# Reading a Mixed Surface: An Antibody Against the FdxN Element Excision Controlling Factor

The target is the FdxN element excision controlling factor protein from *Leptolyngbya* sp. NIES-2104, or possibly one domain of it. The structures and binding outcomes described here all came from a prediction model; none was measured at the bench.

Target sequence: MSDRRYRNIILGVLQEIVARFQSTDSVRTVPVFDEAHNQYQILEIGWDESGNRIFQPIIHLELLEGKIWIQENVTDIDLAKELLEWDVDASDIVLGLHSPSLRRFSEYAID

The site poses a mixed chemical problem. Acidic D76, D78 and E107 lie in the same region as basic K81, R103 and R104, while L95, L102, F105 and Y108 offer greasy or aromatic surface. Much of the site is loop, where exposed backbone can also form hydrogen bonds. A binder must satisfy charge, grease and backbone together.

The binder is an antibody Fv with two chains, VH and VL, each numbered sequentially from its first residue.

Starting design, VH and VL: VH: EVKLVESGGGLGQPGGSLRLSCATSGFKFDNYNMNWARQPPGKALEWLGFIGSTYNGETTEYSASVKGRFTISRDNSQGILYLQMNTLRAEDSATYYCARTRNFALDYWGQGTSVTVSS VL: DVLMTQTPLSLPVSLGDQASISCRFSQSSEDPDFNNYLEWYLQKSGQSPKLLIYKVSNRASGVPDRFSGSGSGTDFTLKISRVEAEDLGVYYCFQIFGGLFTFGGGTKLEIK

Modelled complex:
Amino acid sequence: MSDRRYRNIILGVLQEIVARFQSTDSVRTVPVFDEAHNQYQILEIGWDESGNRIFQPIIHLELLEGKIWIQENVTDIDLAKELLEWDVDASDIVLGLHSPSLRRFSEYAID
Amino acid sequence: EVKLVESGGGLGQPGGSLRLSCATSGFKFDNYNMNWARQPPGKALEWLGFIGSTYNGETTEYSASVKGRFTISRDNSQGILYLQMNTLRAEDSATYYCARTRNFALDYWGQGTSVTVSS
Amino acid sequence: DVLMTQTPLSLPVSLGDQASISCRFSQSSEDPDFNNYLEWYLQKSGQSPKLLIYKVSNRASGVPDRFSGSGSGTDFTLKISRVEAEDLGVYYCFQIFGGLFTFGGGTKLEIK
């Protein structure tokens, strides 16, 4: 049950974020949602004003064993807070982008 | 409304013991790491330690100043945090605060309870 | 040992002045993620501390926009653009250091 509900929450949150980070002529914001493997990513793809390559995940969420892992977030969005506002339990959120030693200083799950 | 209320302060004897309580309400207590801090009269705040949430395995960490003498525990069914203070010393005289951890910060604090250890 | 130094210890001001409080470390944490979680607390006379700034620069709920936090690595600053009477009190920085939470020594903001 939590997997289906949490999958829908992840999709809703990330689709809202994609709408905030609209693509430009030189840099596209691309959702990559693999529901079969529970991998949910937002990519930036393109070239910056100096001609440097942009190819990076800006957000990556995983759904693993009933918990939402925040594996990457280079944005200023507080993704854990967003998930809490969508009624995800703090015990089902893992700050995967942080080391295990740092995770124990938050209200989120260590693993 | 989140509330934290400390109690159990008072006079202690050197080498003696006291137990402080922190009654909580207005949040799901067992989801949060909980902390103790203290402030001697006229001095800076000192973090003493914390106890993890149910999902953090209720593990404890302590500052060096109290490790081995103080024990933090919690009663999740009643929403009460405890500080067992053994082997009291005069330098343990302070106002003691409980605080909730949220997002790596201490976002709510109690009003404090005073402990005086006679010399 | 890593030293956490909060300066100044006392900061006399006139109302309406800008104030600046510094929190400095002798070296960065071995785990650099810890450096991104510096907080500021205000303790007014006779009251318990209250969270003011979290994650270096984010204001807690109800904190006026005249408060701003900044910094990275080993150097962090709290600024008050126009000091008001309700801003008086002792300011503390707070961070995870060596796997433990640690408060700075405090800065008393007071009237000249």

## Trial 1: VH N56->M and VH R102->H

For the variant carrying both mutations, binding was expected to be weaker than the starting design's. N56 sits in CDR-H2 and R102 in CDR-H3. The model settled on no convincing placement for either version, so there were no contacts to explain the drop. Methionine replaced a polar side chain with a greasy one, and histidine replaced a firmly charged one, but neither effect can be isolated. The starting design remained the running best.

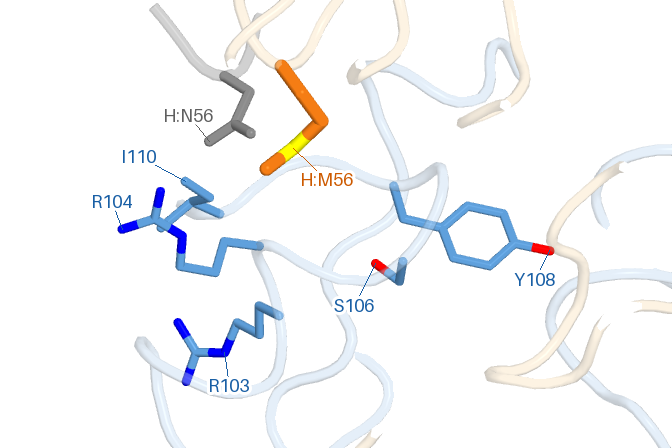
VH N56->M, with the old side chain in gray, the new one in orange and target residues R103, R104, S106, Y108 and I110 in blue. The close-ups each come from a single predicted structure, whose polar contacts are dashed; some don't hold up in repeat predictions, and the text doesn't count them.

## Trial 2: VH F50->Y

Modeled here was a single hydroxyl added to a CDR-H2 aromatic, and it appeared to impair binding to the target. Again neither version had a dependable pose, so the contacts offer no reason. The running best was unchanged.

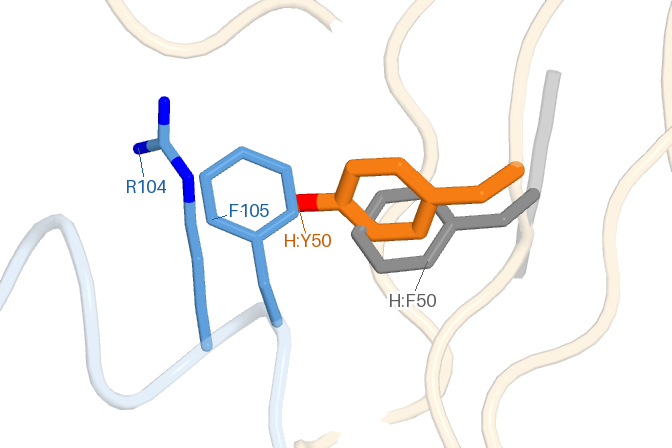
VH F50->Y, shown with target residues R104 and F105.

## Trial 3: VH N56->Y and VL F34->Y

Predicted binding went down with this pair. One mutation put a large aromatic in CDR-H2; the other added a hydroxyl to an aromatic in CDR-L1. Without a trustworthy placement, the result cannot be assigned to either. Both were set aside.

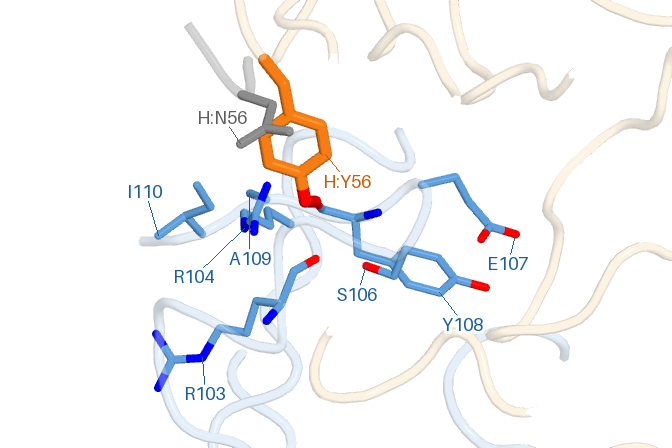
VH N56->Y, shown with target residues R103, R104, S106, E107, Y108, A109 and I110.

## Trial 4: VH S53->V and VH Y55->F

The predicted consequence of this CDR-H2 pair was greatly strengthened binding. The model now placed F55 against A90, S91, Y108 and A109 of the target, whereas V53 had no lasting contact. Losing tyrosine's hydroxyl may have suited F55 to this largely nonpolar patch, though the two mutations were never separated. Both were carried forward in the new running best.

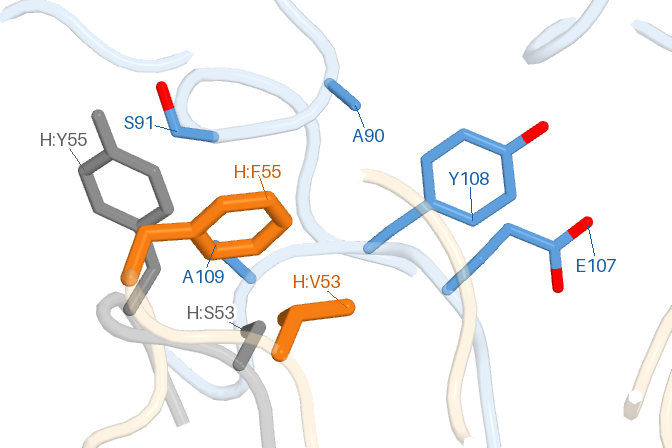
VH S53->V and Y55->F, shown with target residues A90, S91, E107, Y108 and A109.

## Trial 5: VH N56->K

For the N56->K variant, binding was expected to be stronger than the running best's. N56 had hydrogen-bonded to the backbone of Y108 and I110 and packed against A109 and I110. K56 instead reached the backbone of R103, R104, S106 and Y108, while packing against Y108 and I110. The longer, polar-tipped side chain probably helped by engaging more of the exposed backbone. Nearby, N33, V53 and F55 gained packing on E107, although N33 lost its hydrogen bonds to the backbone of R104 and S106, and F104 lost L95. K56 joined the running best.

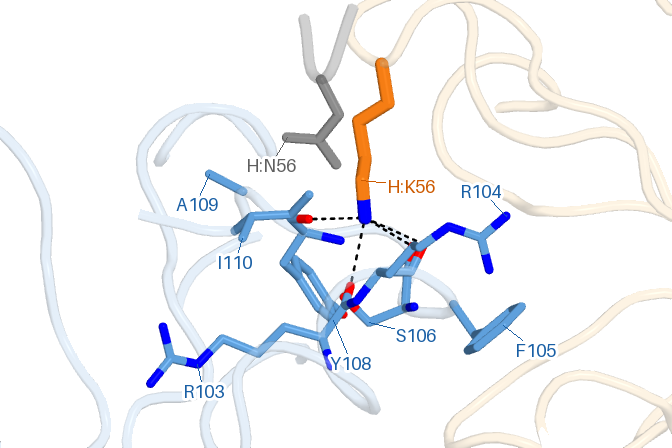
VH N56->K, shown with target residues R103, R104, F105, S106, Y108, A109 and I110.

## Trial 6: VL D33->N

Modeled here was the loss of a negative charge in CDR-L1, and it appeared to impair binding to the target. D33 had hydrogen-bonded to H98 and to the backbone of S99, and had packed against H98 and L102. N33 kept packing on H98 but hydrogen-bonded only to the backbone of L97. Histidine can carry positive charge, so an acid may simply be the better partner. VL F34 also lost contact with S101 and F105. D33 was retained.

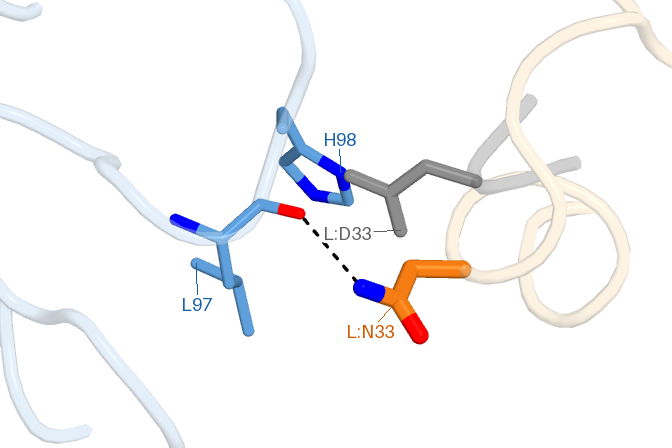
VL D33->N, with the old binder laid onto the new pose and target residues L97 and H98 shown.

## Trial 7: VH V53->L and VH N103->D

Predicted binding went down with this pair. L53 packed against E107 just as V53 had. In CDR-H3, N103 had hydrogen-bonded to D78; D103 lost that bond, and its own backbone hydrogen-bonded to E107 instead. An acid facing an acid is a plausible source of trouble, but the mutations came together and the blame cannot be apportioned. The running best kept V53 and N103.

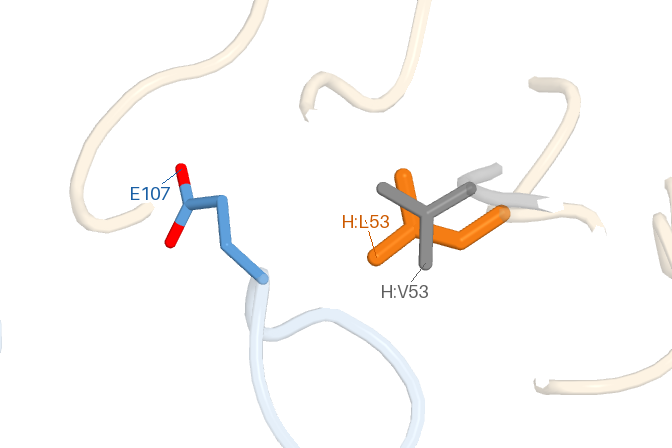
VH V53->L, shown with target residue E107.

## Trial 8: VH N33->H

The predicted consequence of this CDR-H1 mutation was weakened binding. N33 had hydrogen-bonded to the backbone of F105 and packed against E107. H33 kept both interactions and added contacts to S106, including a hydrogen bond to its backbone. The contacts therefore do not explain the decline. N33 stayed.

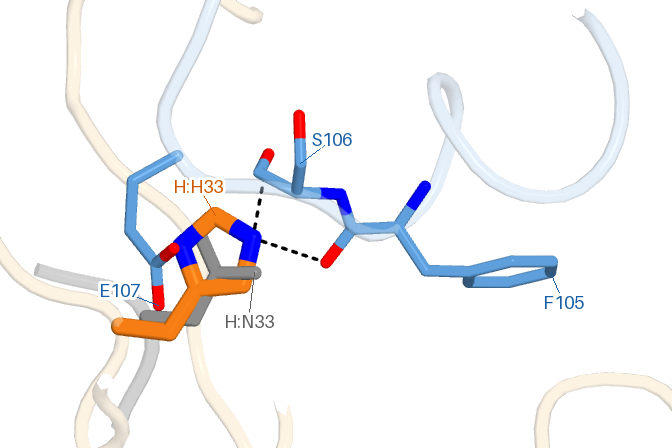
VH N33->H, shown with target residues F105, S106 and E107.

## Trial 9: VH F104->T

For the F104->T variant, binding was expected to be far weaker than the running best's. F104, in CDR-H3, had packed against L102, F105 and S106. T104 made only slight contact with L102 and F105, and none with S106. Threonine is smaller and has no aromatic ring, so it probably left this greasy surface poorly covered. F104 was kept.

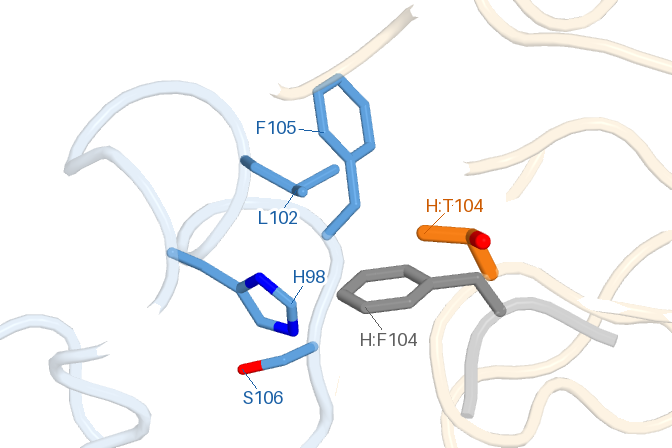
VH F104->T, shown with target residues H98, L102, F105 and S106.

## Trial 10: VH N103->R

Modeled here was a long, positively charged side chain in CDR-H3, and it appeared to enhance binding to the target. N103's hydrogen bond to D78 gave way to packing against D78 and a hydrogen bond to the backbone of D76. Positive charge near these two acids is a likely advantage. F104 also gained packing on L95 and H98, and the backbone of N33 gained a hydrogen bond to E107. R103 entered the running best.

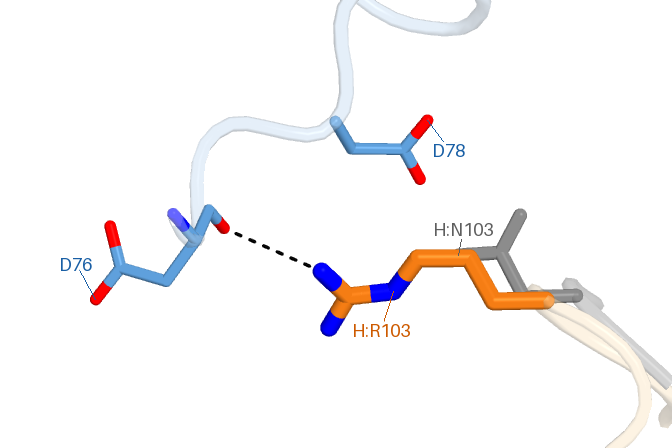
VH N103->R, shown with target residues D76 and D78.

## Trial 11: VH R103->K and VL F101->W

Predicted binding went down with this pair. K103 kept the positive charge but only grazed D78 and lost the hydrogen bond to the backbone of D76. In CDR-L3, W101 packed more fully against F105 than F101 had. Charge alone may not replace arginine's reach and hydrogen bonding, though the tryptophan's effect was not isolated. Neither mutation was kept.

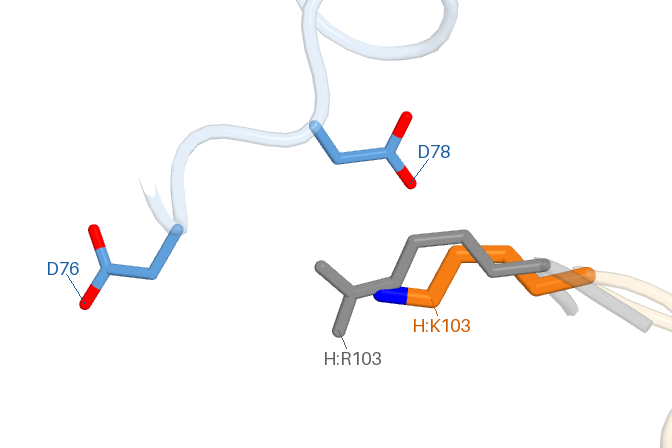
VH R103->K, shown with target residues D76 and D78.

## Trial 12: VH F50->Y and VL Y54->H

The predicted consequence of this pair was essentially preserved binding. Y50 packed against F105 as F50 had. Y54, a VL framework residue, had made only marginal contact with D76, and H54 made no lasting contact. With so little changed at either position, a near-neutral result is unsurprising. The running best stayed as it was.

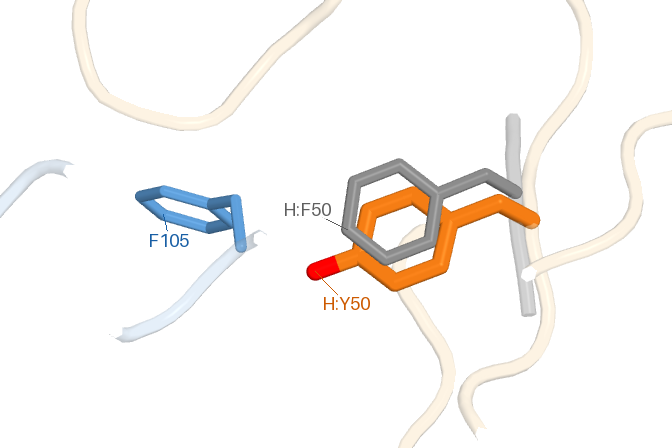
VH F50->Y, shown with target residue F105.

## Trial 13: VH F50->N and VL Y37->F

For this double variant, binding was expected to be stronger than the running best's. Yet N50 lost F50's packing on F105, and F37, in CDR-L1, lost Y37's hydrogen bond to H98 while still packing against H98 and L102. F104 gave up H98 as well. The listed contacts do not account for the gain, and the pair was not split. Both mutations were carried forward.

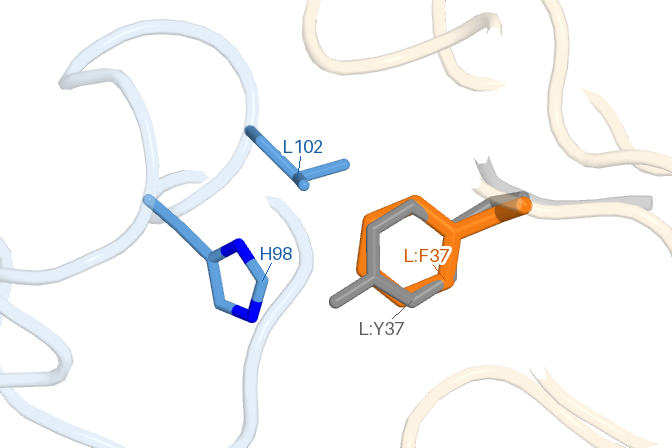
VL Y37->F, shown with target residues H98 and L102.

## Trial 14: VH F55->H and VL D33->N

Modeled here were a more polar ring in CDR-H2 and a neutral side chain in CDR-L1, and together they appeared to impair binding severely. H55 still packed against A90, S91 and Y108 and hydrogen-bonded to the backbone of E107, but it lost A109. N33 lost D33's hydrogen bonds to H98 and the backbone of S99, keeping only packing against S99. D33->N had been unfavorable alone in an earlier background, so it may have contributed, but the shares remain unknown. Both were rejected.

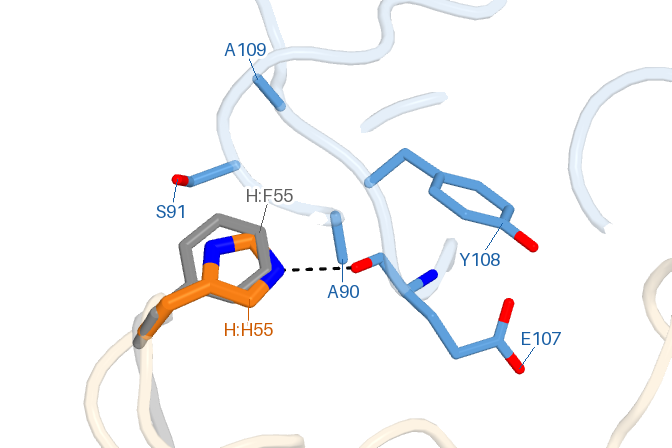
VH F55->H, shown with target residues A90, S91, E107, Y108 and A109.

## Trial 15: VH F55->K and VH R102->Y

Predicted binding went down sharply with this pair. F55 had packed against A90, S91, E107, Y108 and A109; K55 held no lasting contact with any of them. R102 had formed a salt bridge with D78, which Y102 replaced with a hydrogen bond. Lysine's charge was probably a poor match for the patch that F55 had covered, but two mutations were in play. Neither was adopted.

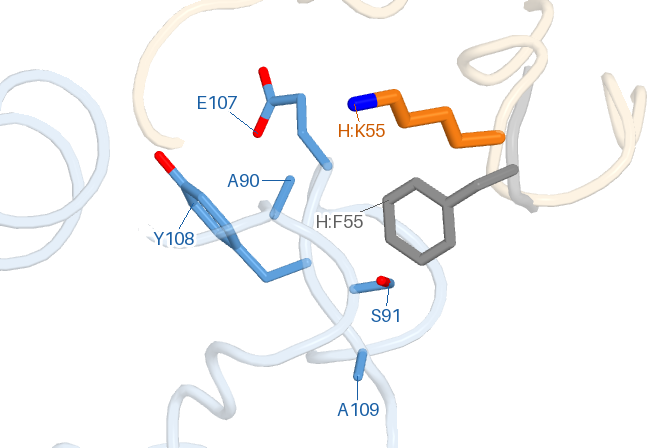
VH F55->K, shown with target residues A90, S91, E107, Y108 and A109.

## Trial 16: VH R102->Y

The predicted consequence of this mutation alone was weakened binding. Y102 packed against D78 and hydrogen-bonded to it, but the salt bridge was gone. Losing that charge pairing probably outweighed any relief from moving R102's positive charge away from K81. R103 also lost its hydrogen bond to the backbone of D76, and F104 lost L95. R102 was retained.

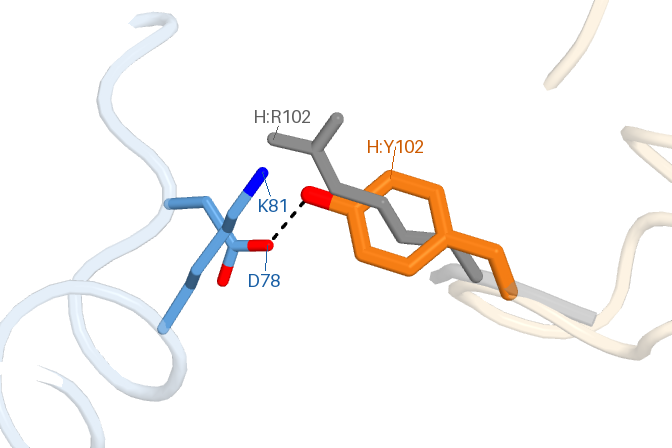
VH R102->Y, shown with target residues D78 and K81.

## The overall best design

The best design was the one reached with VH F50->N and VL Y37->F, which also carried VH S53->V, Y55->F, N56->K and N103->R. It was predicted to bind far better than the starting design, with a confidently modeled interface.

Final design, VH and VL: VH: EVKLVESGGGLGQPGGSLRLSCATSGFKFDNYNMNWARQPPGKALEWLGNIGVTFKGETTEYSASVKGRFTISRDNSQGILYLQMNTLRAEDSATYYCARTRRFALDYWGQGTSVTVSS VL: DVLMTQTPLSLPVSLGDQASISCRFSQSSEDPDFNNFLEWYLQKSGQSPKLLIYKVSNRASGVPDRFSGSGSGTDFTLKISRVEAEDLGVYYCFQIFGGLFTFGGGTKLEIK

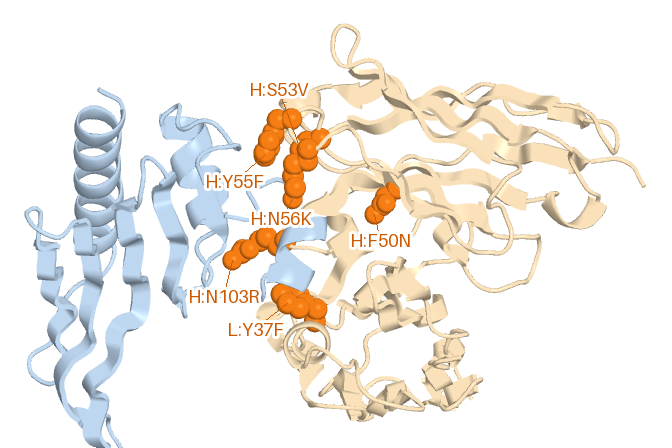
The whole final complex, with the target in pale blue, the binder in pale orange and the side chains that differ from the start as orange spheres.

## What this target wants from a binder

The predictions favor a greasy aromatic at VH 55, set against A90, S91, Y108 and A109. Histidine and lysine there both accompanied large predicted losses, though each came with a second mutation. They also favor phenylalanine at VH 104, where it covers L95, L102 and F105; threonine was a poor substitute.

Around D76 and D78, the favored side chains are arginines at VH 102 and 103. Tyrosine at 102 was weaker even by itself. At 103, aspartate and lysine both appeared in weaker pairs, so an acid looks unwise and lysine an uncertain replacement.

Lysine at VH 56 suits the exposed backbone from R103 to Y108. In VL, an acid at 33 suits H98 and the backbone of S99, while F34, F37 and I96 supply greasy contact around L102. VH N33 is best left alone, although the contacts do not show why histidine was worse.

VH 50 is less settled: tyrosine gave no predicted gain, and asparagine's benefit cannot be separated from that of VL F37. The broad lesson is to match each patch: aromatic surface on grease, positive charge near the aspartates, and long polar side chains where backbone is exposed.